Fitting a helical minibinder to molybdopterin synthase

A protein surface that mixes aromatic rings with charged groups poses two chemical problems at once. A binder must cover the rings closely enough to displace water, yet leave each nearby charge either solvated or paired. Such a surface, built from strands, loops and part of a helix, was the site in this example. The target was the catalytic subunit of an archaeal molybdopterin synthase, and the binder was a 69-residue miniprotein that met it with two helices.

Target sequence: MGDVPHAGVYEKDSLDLRKVFSQVLDFVSDGRTGAVAFFVGVVKSSGSAGKDVEVLEMESYVEHANQAIERICDEVVAEYGLNYAGVWHLVGRFGLGEAVVLVAVCGRGRKEVLAALPVIVERYKREPALFKKEVYIDGTHQWIEGA

Starting binder sequence: SPEKELALKMYRDARAFLTDKIAFLKEIEKDAVAKGKPEAEIQKVRNLITRFTQELADLTAKYKATKAQ

All interfaces were computer models, and the effects on binding were predicted by evaluating those models, not measured. Each mutant carried one edit to the binder and was compared with the working design, meaning the best sequence up to that point.

1. E41Q, in helix 2 of the starting binder, was predicted to be tolerated. Glu41 had hydrogen-bonded to the target's Tyr61 and rested against both that ring and the target's Glu63, a charge of its own sign. Glutamine removed the repulsion but kept only the contact with Glu63. The gain and the loss may have cancelled, and the working design kept Glu41.

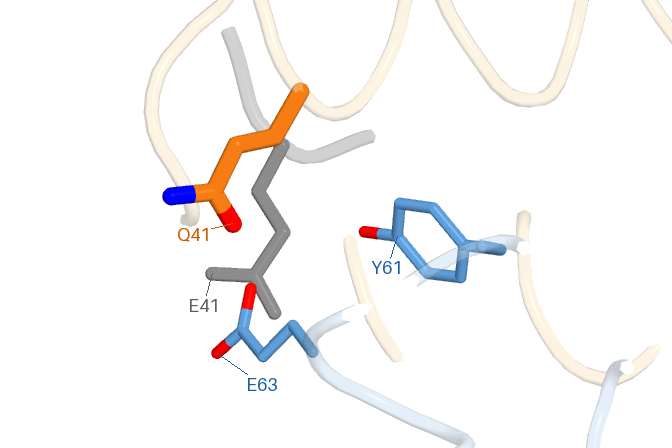
E41Q is shown with the old side chain in gray, the new one in orange, and target residues Tyr61 and Glu63 in blue. Only one of the repeated predictions is pictured each time, with dashes for its possible hydrogen bonds; a bond that most other predictions lack is treated as absent in the text.

2. A14K, in helix 1, left predicted binding about the same. Alanine had only grazed the target's Gln142, whereas the longer lysine lay against it. Elsewhere, binder Leu48 and Glu55 gained contacts with target Phe131 and His141, respectively, while binder Lys44 lost its contact with target Tyr61 and its salt bridge to Glu63. The exchange appeared roughly even, and the edit was not kept.

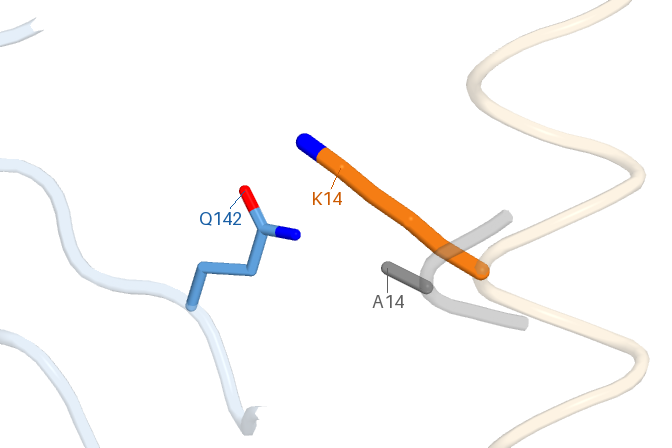
The A14K edit is shown beside the target's Gln142.

3. F52Y, in helix 2, was predicted to weaken binding. Phe52 had nestled against the target's Phe131 and Trp143, but the mutant could not be placed reliably on the target. Tyrosine adds only a hydroxyl group, so a plausible cause was the cost of crowding or burying that polar group among aromatic rings. Phe52 stayed.

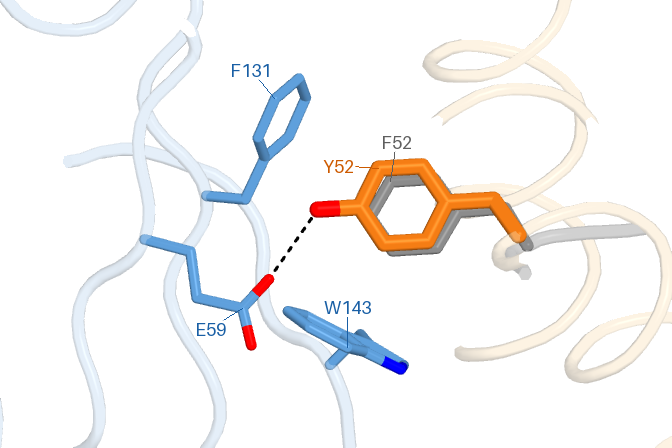
F52Y is drawn with target residues Glu59, Phe131 and Trp143.

4. The helix 1 edit L18H was predicted to be damaging. Leucine had offered a nonpolar surface to the target's Trp143, and with histidine no dependable model of the complex emerged. A flat, polar imidazole probably made a poor substitute for the branched hydrocarbon, and leucine was retained.

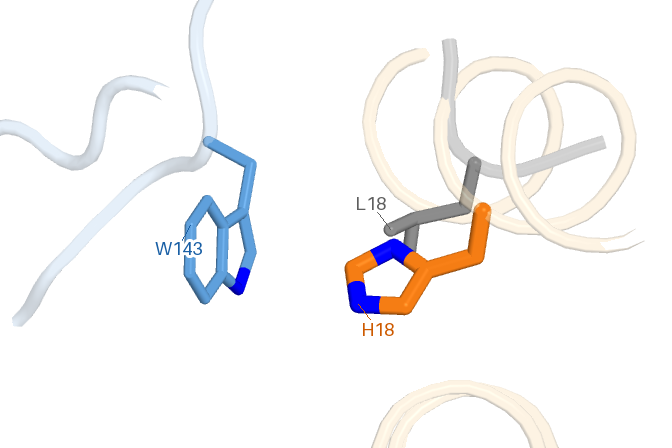
L18H appears next to the target's Trp143.

5. Weaker binding was predicted for A14F. The original alanine sat at the edge of contact with the target's Gln142, and the mutant's binding geometry was uncertain. Because lysine had been tolerated here, size alone was an unlikely explanation. A flexible chain may bend out of a space that a rigid ring cannot escape. The edit was dropped.

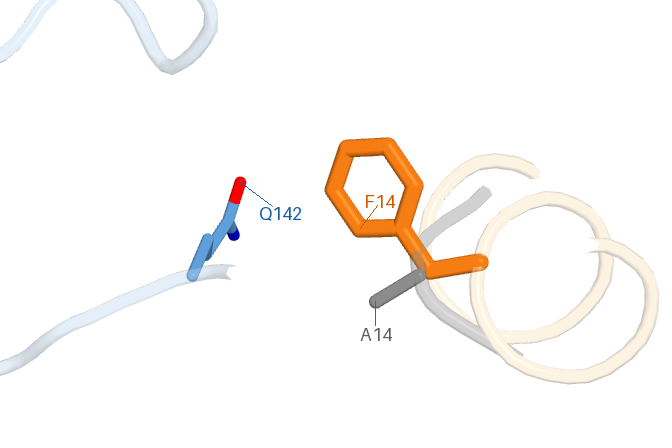
A14F is shown with Gln142 of the target.

6. M10H, in helix 1, was predicted to be neutral. Histidine touched the target's loop residue Ala49, as methionine had. Binder Glu55 gained a contact with target His141, while binder Glu41 lost its hydrogen bond to target Tyr61. The contact with this loop apparently did not require methionine, but the working design remained unchanged.

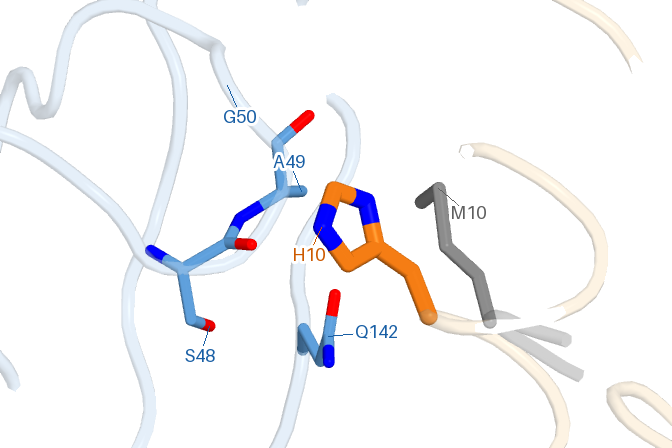
M10H is drawn with the target's Ser48, Ala49, Gly50 and Gln142.

7. K37A, in the loop between the binder's helices, was predicted to be tolerated. Lysine had merely brushed the target's Gln67, and alanine made no persistent contact. Removing most of the side chain and its charge seemed to cost little, as would be expected at the rim of an interface. Lys37 was left in place.

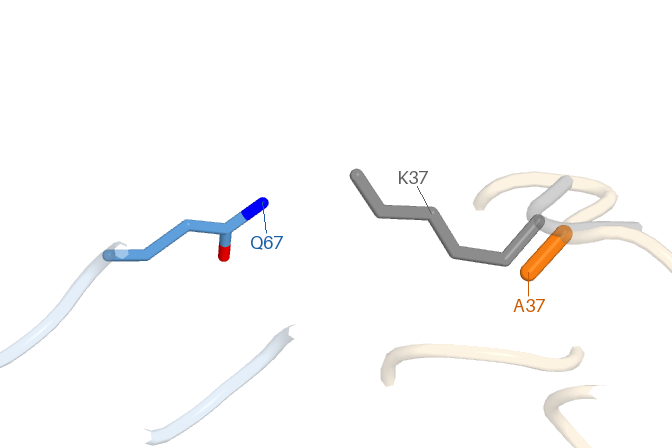
K37A is shown with the target's Gln67.

8. K37N made no appreciable difference to predicted binding. Asparagine traded the glancing contact with target Gln67 for equally faint ones with Tyr61 and Glu63. That tyrosine also lost its hydrogen bond from binder Glu41 and its contact with binder Lys44, which suggested that neither was decisive in this setting. The edit was not carried forward.

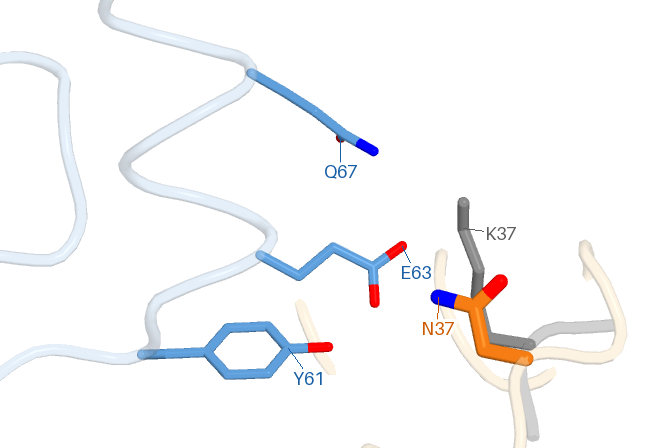
K37N appears with target residues Tyr61, Glu63 and Gln67.

9. V45W, in helix 2, was predicted to be damaging. The compact valine had sat directly against the target's Tyr61, and the tryptophan mutant yielded no trustworthy bound arrangement. Where two surfaces already meet, a much larger side chain can hold them apart, and this may have happened here. Val45 was retained.

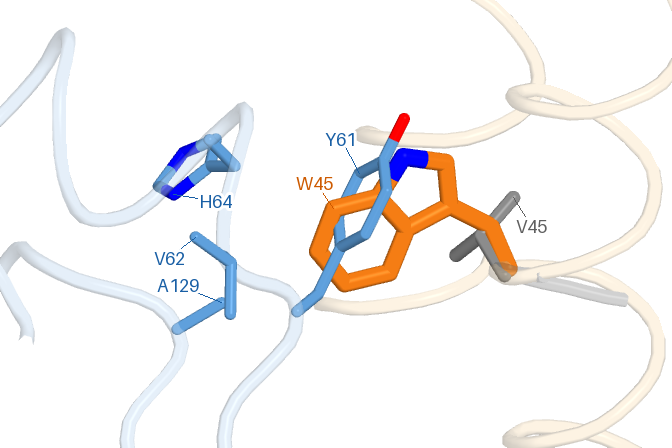
The V45W mutant is laid onto the working design's pose, with target residues Tyr61, Val62, His64 and Ala129.

10. A32E, in helix 1, was predicted to strengthen binding. Alanine had made no lasting contact, whereas glutamate reached the target's Tyr61, lying against it and forming a hydrogen bond. Tyrosine suits such a partner because its ring can meet methylene groups while its hydroxyl donates to a carboxylate. This gain apparently outweighed the loss of the salt bridge from binder Lys21 to target Glu145 and the approach of binder Arg51 to the similarly charged target Lys133. The mutant became the working design.

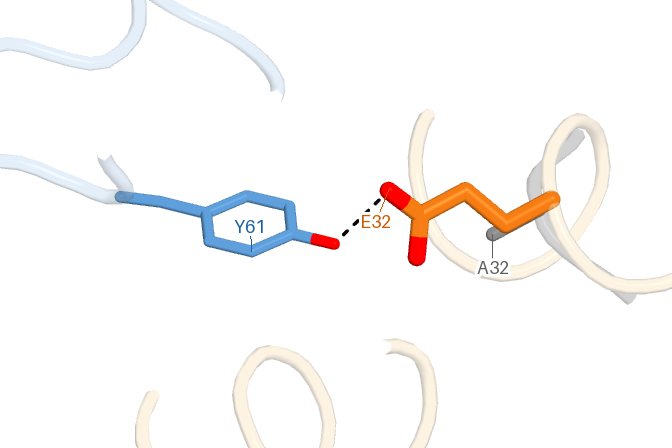
A32E is shown beside Tyr61 of the target.

11. E41P was predicted to weaken binding relative to the new working design. There, Glu41 hydrogen-bonded to target Tyr61 through both backbone and side chain, and also touched target Glu63. Proline kept only a nonpolar contact with Tyr61. It has neither an amide hydrogen nor a polar side chain, and it restricts the backbone. Since glutamine had been tolerated earlier, the backbone effects were the likelier cause. A contact from binder Met10 to target Lys51 and the return of the binder's Lys21 salt bridge did not compensate, and the edit was discarded.

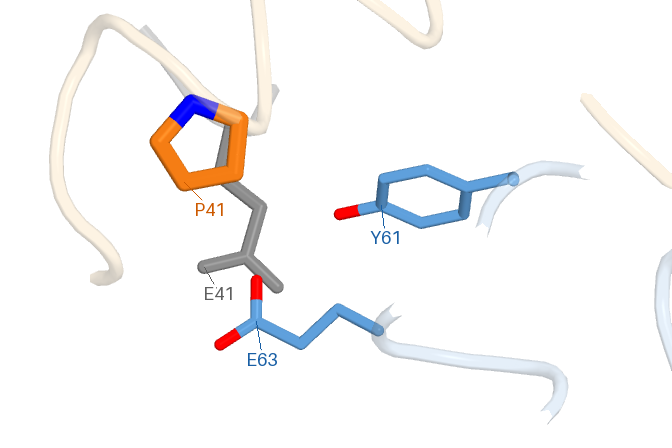
E41P is drawn with the target's Tyr61 and Glu63.

12. For F24D, in helix 1, the predicted effect was damaging. The phenyl ring had covered the target's His64, Pro128 and Ala129, and the mutant could not be positioned with confidence. Aspartate probably removed useful nonpolar surface while bringing a strongly hydrated charge up to the proline and alanine. Phe24 stayed.

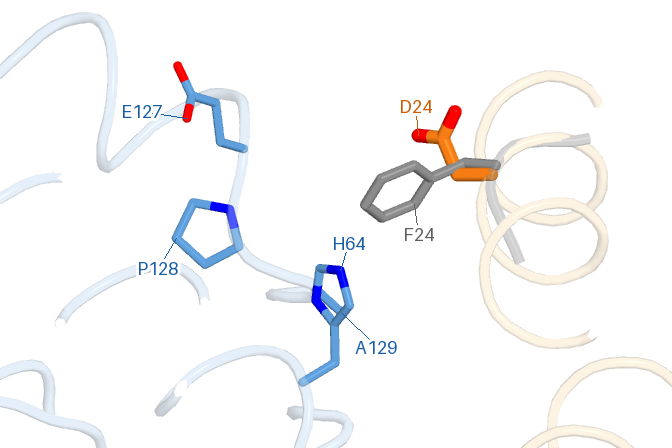
F24D is shown with target residues His64, Glu127, Pro128 and Ala129.

13. L48F, in helix 2, was predicted to be advantageous. Leucine had contacted the target's Tyr61, while phenylalanine reached Ser60 and Phe131 as well. The broader ring seemed to fill the space between the target's aromatic side chains. Elsewhere, binder Lys21 regained its salt bridge to target Glu145 and binder Lys37 hydrogen-bonded to target Gln67, although binder Asp20 came near the like charge of Glu145. L48F joined A32E in the working design.

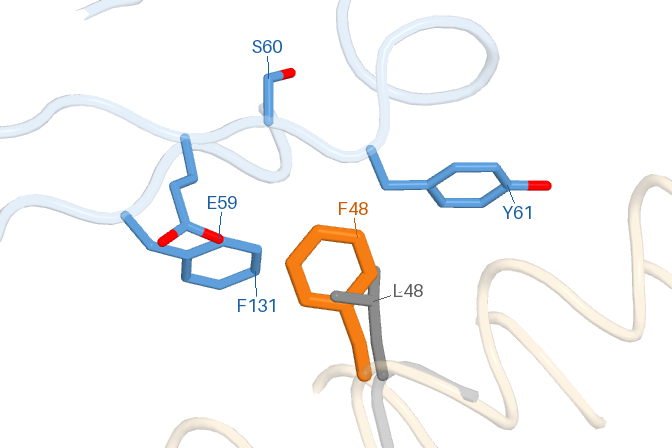
L48F appears with the target's Glu59, Ser60, Tyr61 and Phe131.

14. E55W, in helix 2, was predicted to weaken binding greatly. Glutamate had both touched and hydrogen-bonded to the target's Trp143. Tryptophan spread over target Lys133, His141 and Trp143 but lacked that bond. The bond from binder Lys37 to target Gln67 also disappeared, as did the repulsion at binder Asp20. Wider contact was apparently no replacement for a well-placed hydrogen-bond acceptor, though the contacts alone did not explain so large a penalty. Glu55 was kept.

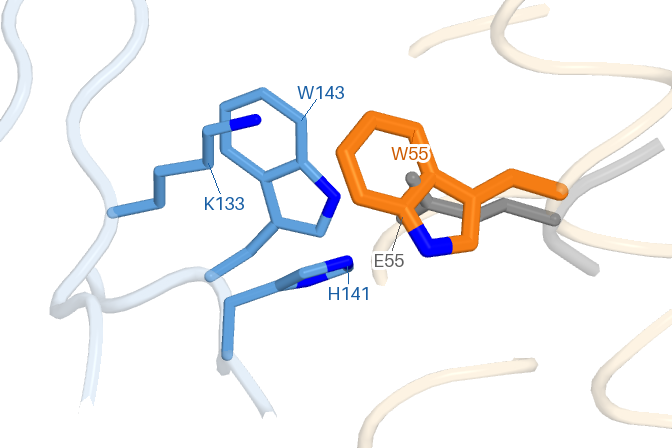
E55W is drawn with target residues Lys133, His141 and Trp143.

15. L18W was predicted to be damaging. Tryptophan met the target's Trp143, as leucine had, but target Glu145 lost its salt bridge with binder Lys21, along with its unfavorable proximity to binder Asp20. The larger ring may have shifted helix 1. Together with the histidine mutant, this suggested that an aliphatic side chain fitted here better than a ring, and Leu18 remained.

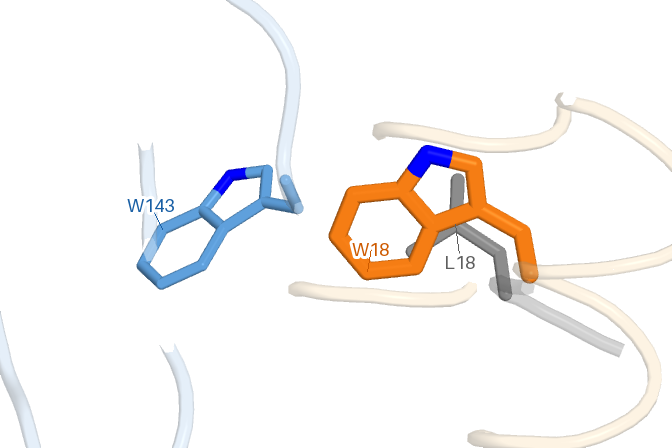
L18W is shown beside the target's Trp143.

16. Predicted binding was essentially unchanged by M10Q. Glutamine replaced methionine's nonpolar contact with target Ala49 by a hydrogen bond to that residue's backbone. Such a bond must compete with water, which may explain why it brought no net benefit. The working design kept Met10.

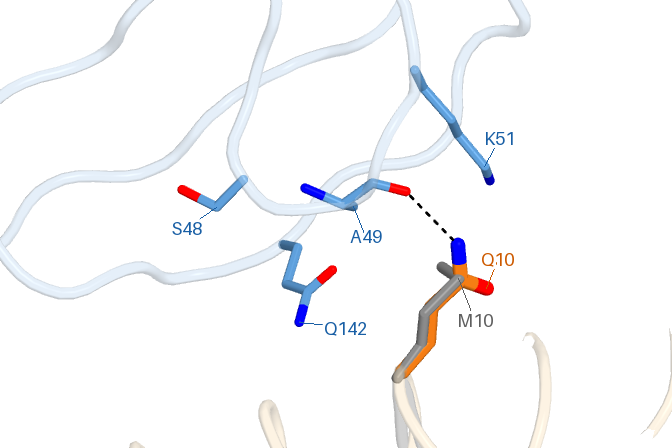
M10Q appears with target residues Ser48, Ala49, Lys51 and Gln142.

17. F48N was predicted to be severely damaging. Phe48 had spanned the target's Ser60, Tyr61 and Phe131, and with asparagine the model gave no reliable placement of the binder. The small, polar amide presumably left these surfaces poorly covered. With phenylalanine also favored over leucine, the position seemed to call for a broad nonpolar face. Phe48 was retained.

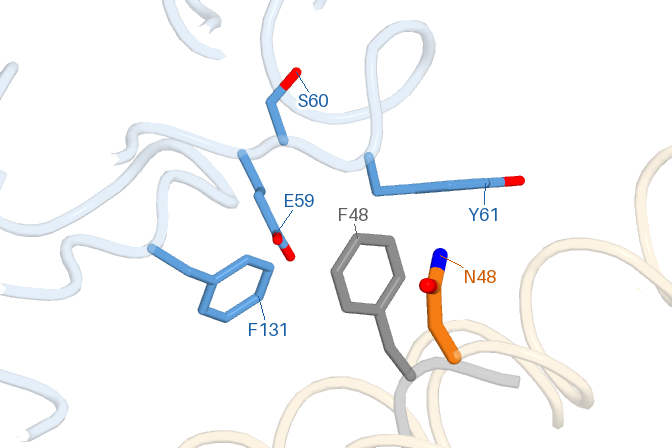
F48N is drawn with the target's Glu59, Ser60, Tyr61 and Phe131.

18. Stronger binding was predicted for F17W, in helix 1. Phenylalanine had lain along the target's Trp143, Ile144 and Glu145. Tryptophan preserved those contacts, extended to target Phe131, and formed hydrogen bonds to the Ile144 backbone and to Glu145. An indole combines a wide ring with an NH donor, which probably suited a spot where aromatic side chains adjoin available acceptors. The edit entered the working design.

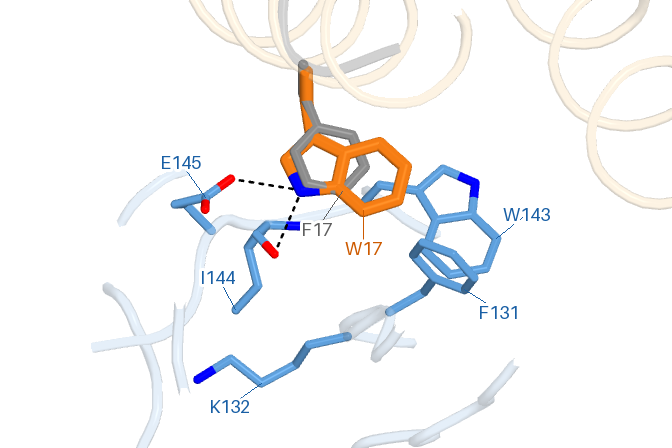
F17W is shown with target residues Phe131, Lys132, Trp143, Ile144 and Glu145.

19. A14G was predicted to be advantageous. Glycine, like alanine, only skimmed the target's Gln142, and the other change was relief of the repulsion between binder Glu41 and target Glu63. These contacts did not clearly explain the result, particularly as glycine usually destabilizes helices. Losing the methyl group might have let helix 1 settle in a space that flexible lysine could accommodate itself to and rigid phenylalanine could not. The edit was kept.

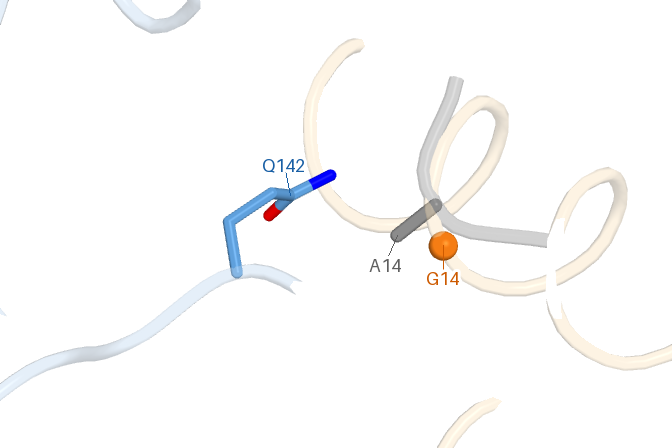
A14G appears beside Gln142 of the target.

The best design overall combined A14G, F17W, A32E and L48F. It was predicted to bind far more favorably than the starting sequence, and its interface was modelled with confidence.

Final binder sequence: SPEKELALKMYRDGRAWLTDKIAFLKEIEKDEVAKGKPEAEIQKVRNFITRFTQELADLTAKYKATKAQ

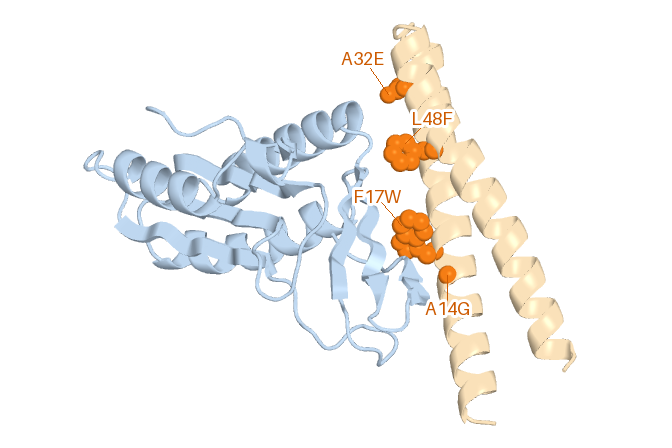
The final complex is shown with the target in pale blue, the binder in pale orange, and the side chains that differ from the start as orange spheres.

The predictions favored a binder that covered the target's Tyr61, Phe131 and Trp143 with well-fitted nonpolar side chains. On the binder, Phe48 bridged the first two of those rings, while Phe52 and Trp17 bridged the last two. Trp17 also bonded to the backbone of target Ile144, although its bond to Glu145 was absent from the final model. Around this core, the preferred binder residues were phenylalanine at 24, a compact valine at 45, glycine at 14, and leucine at 18, even though Leu18 was not among the final model's contacts. Binder Leu25 and Ile28 added nonpolar contacts but were never varied.

Polar groups were favored where they could hydrogen-bond to the target's aromatic side chains, as binder Glu32 did to Tyr61 and binder Glu55 to Trp143. Binder Lys21, Lys44 and Arg51 paired with target Glu145, Glu63 and Glu59, respectively, though their worth was not tested directly. Binder positions 10 and 37 accepted each substitution tried. The predictions argued against the more polar replacements at 18, 24, 48 and 52, against proline at 41, and against bulky rings at 14, 18, 45 and 55. Larger aromatic side chains were rewarded only at 17 and 48, where they extended the existing contacts without giving any up.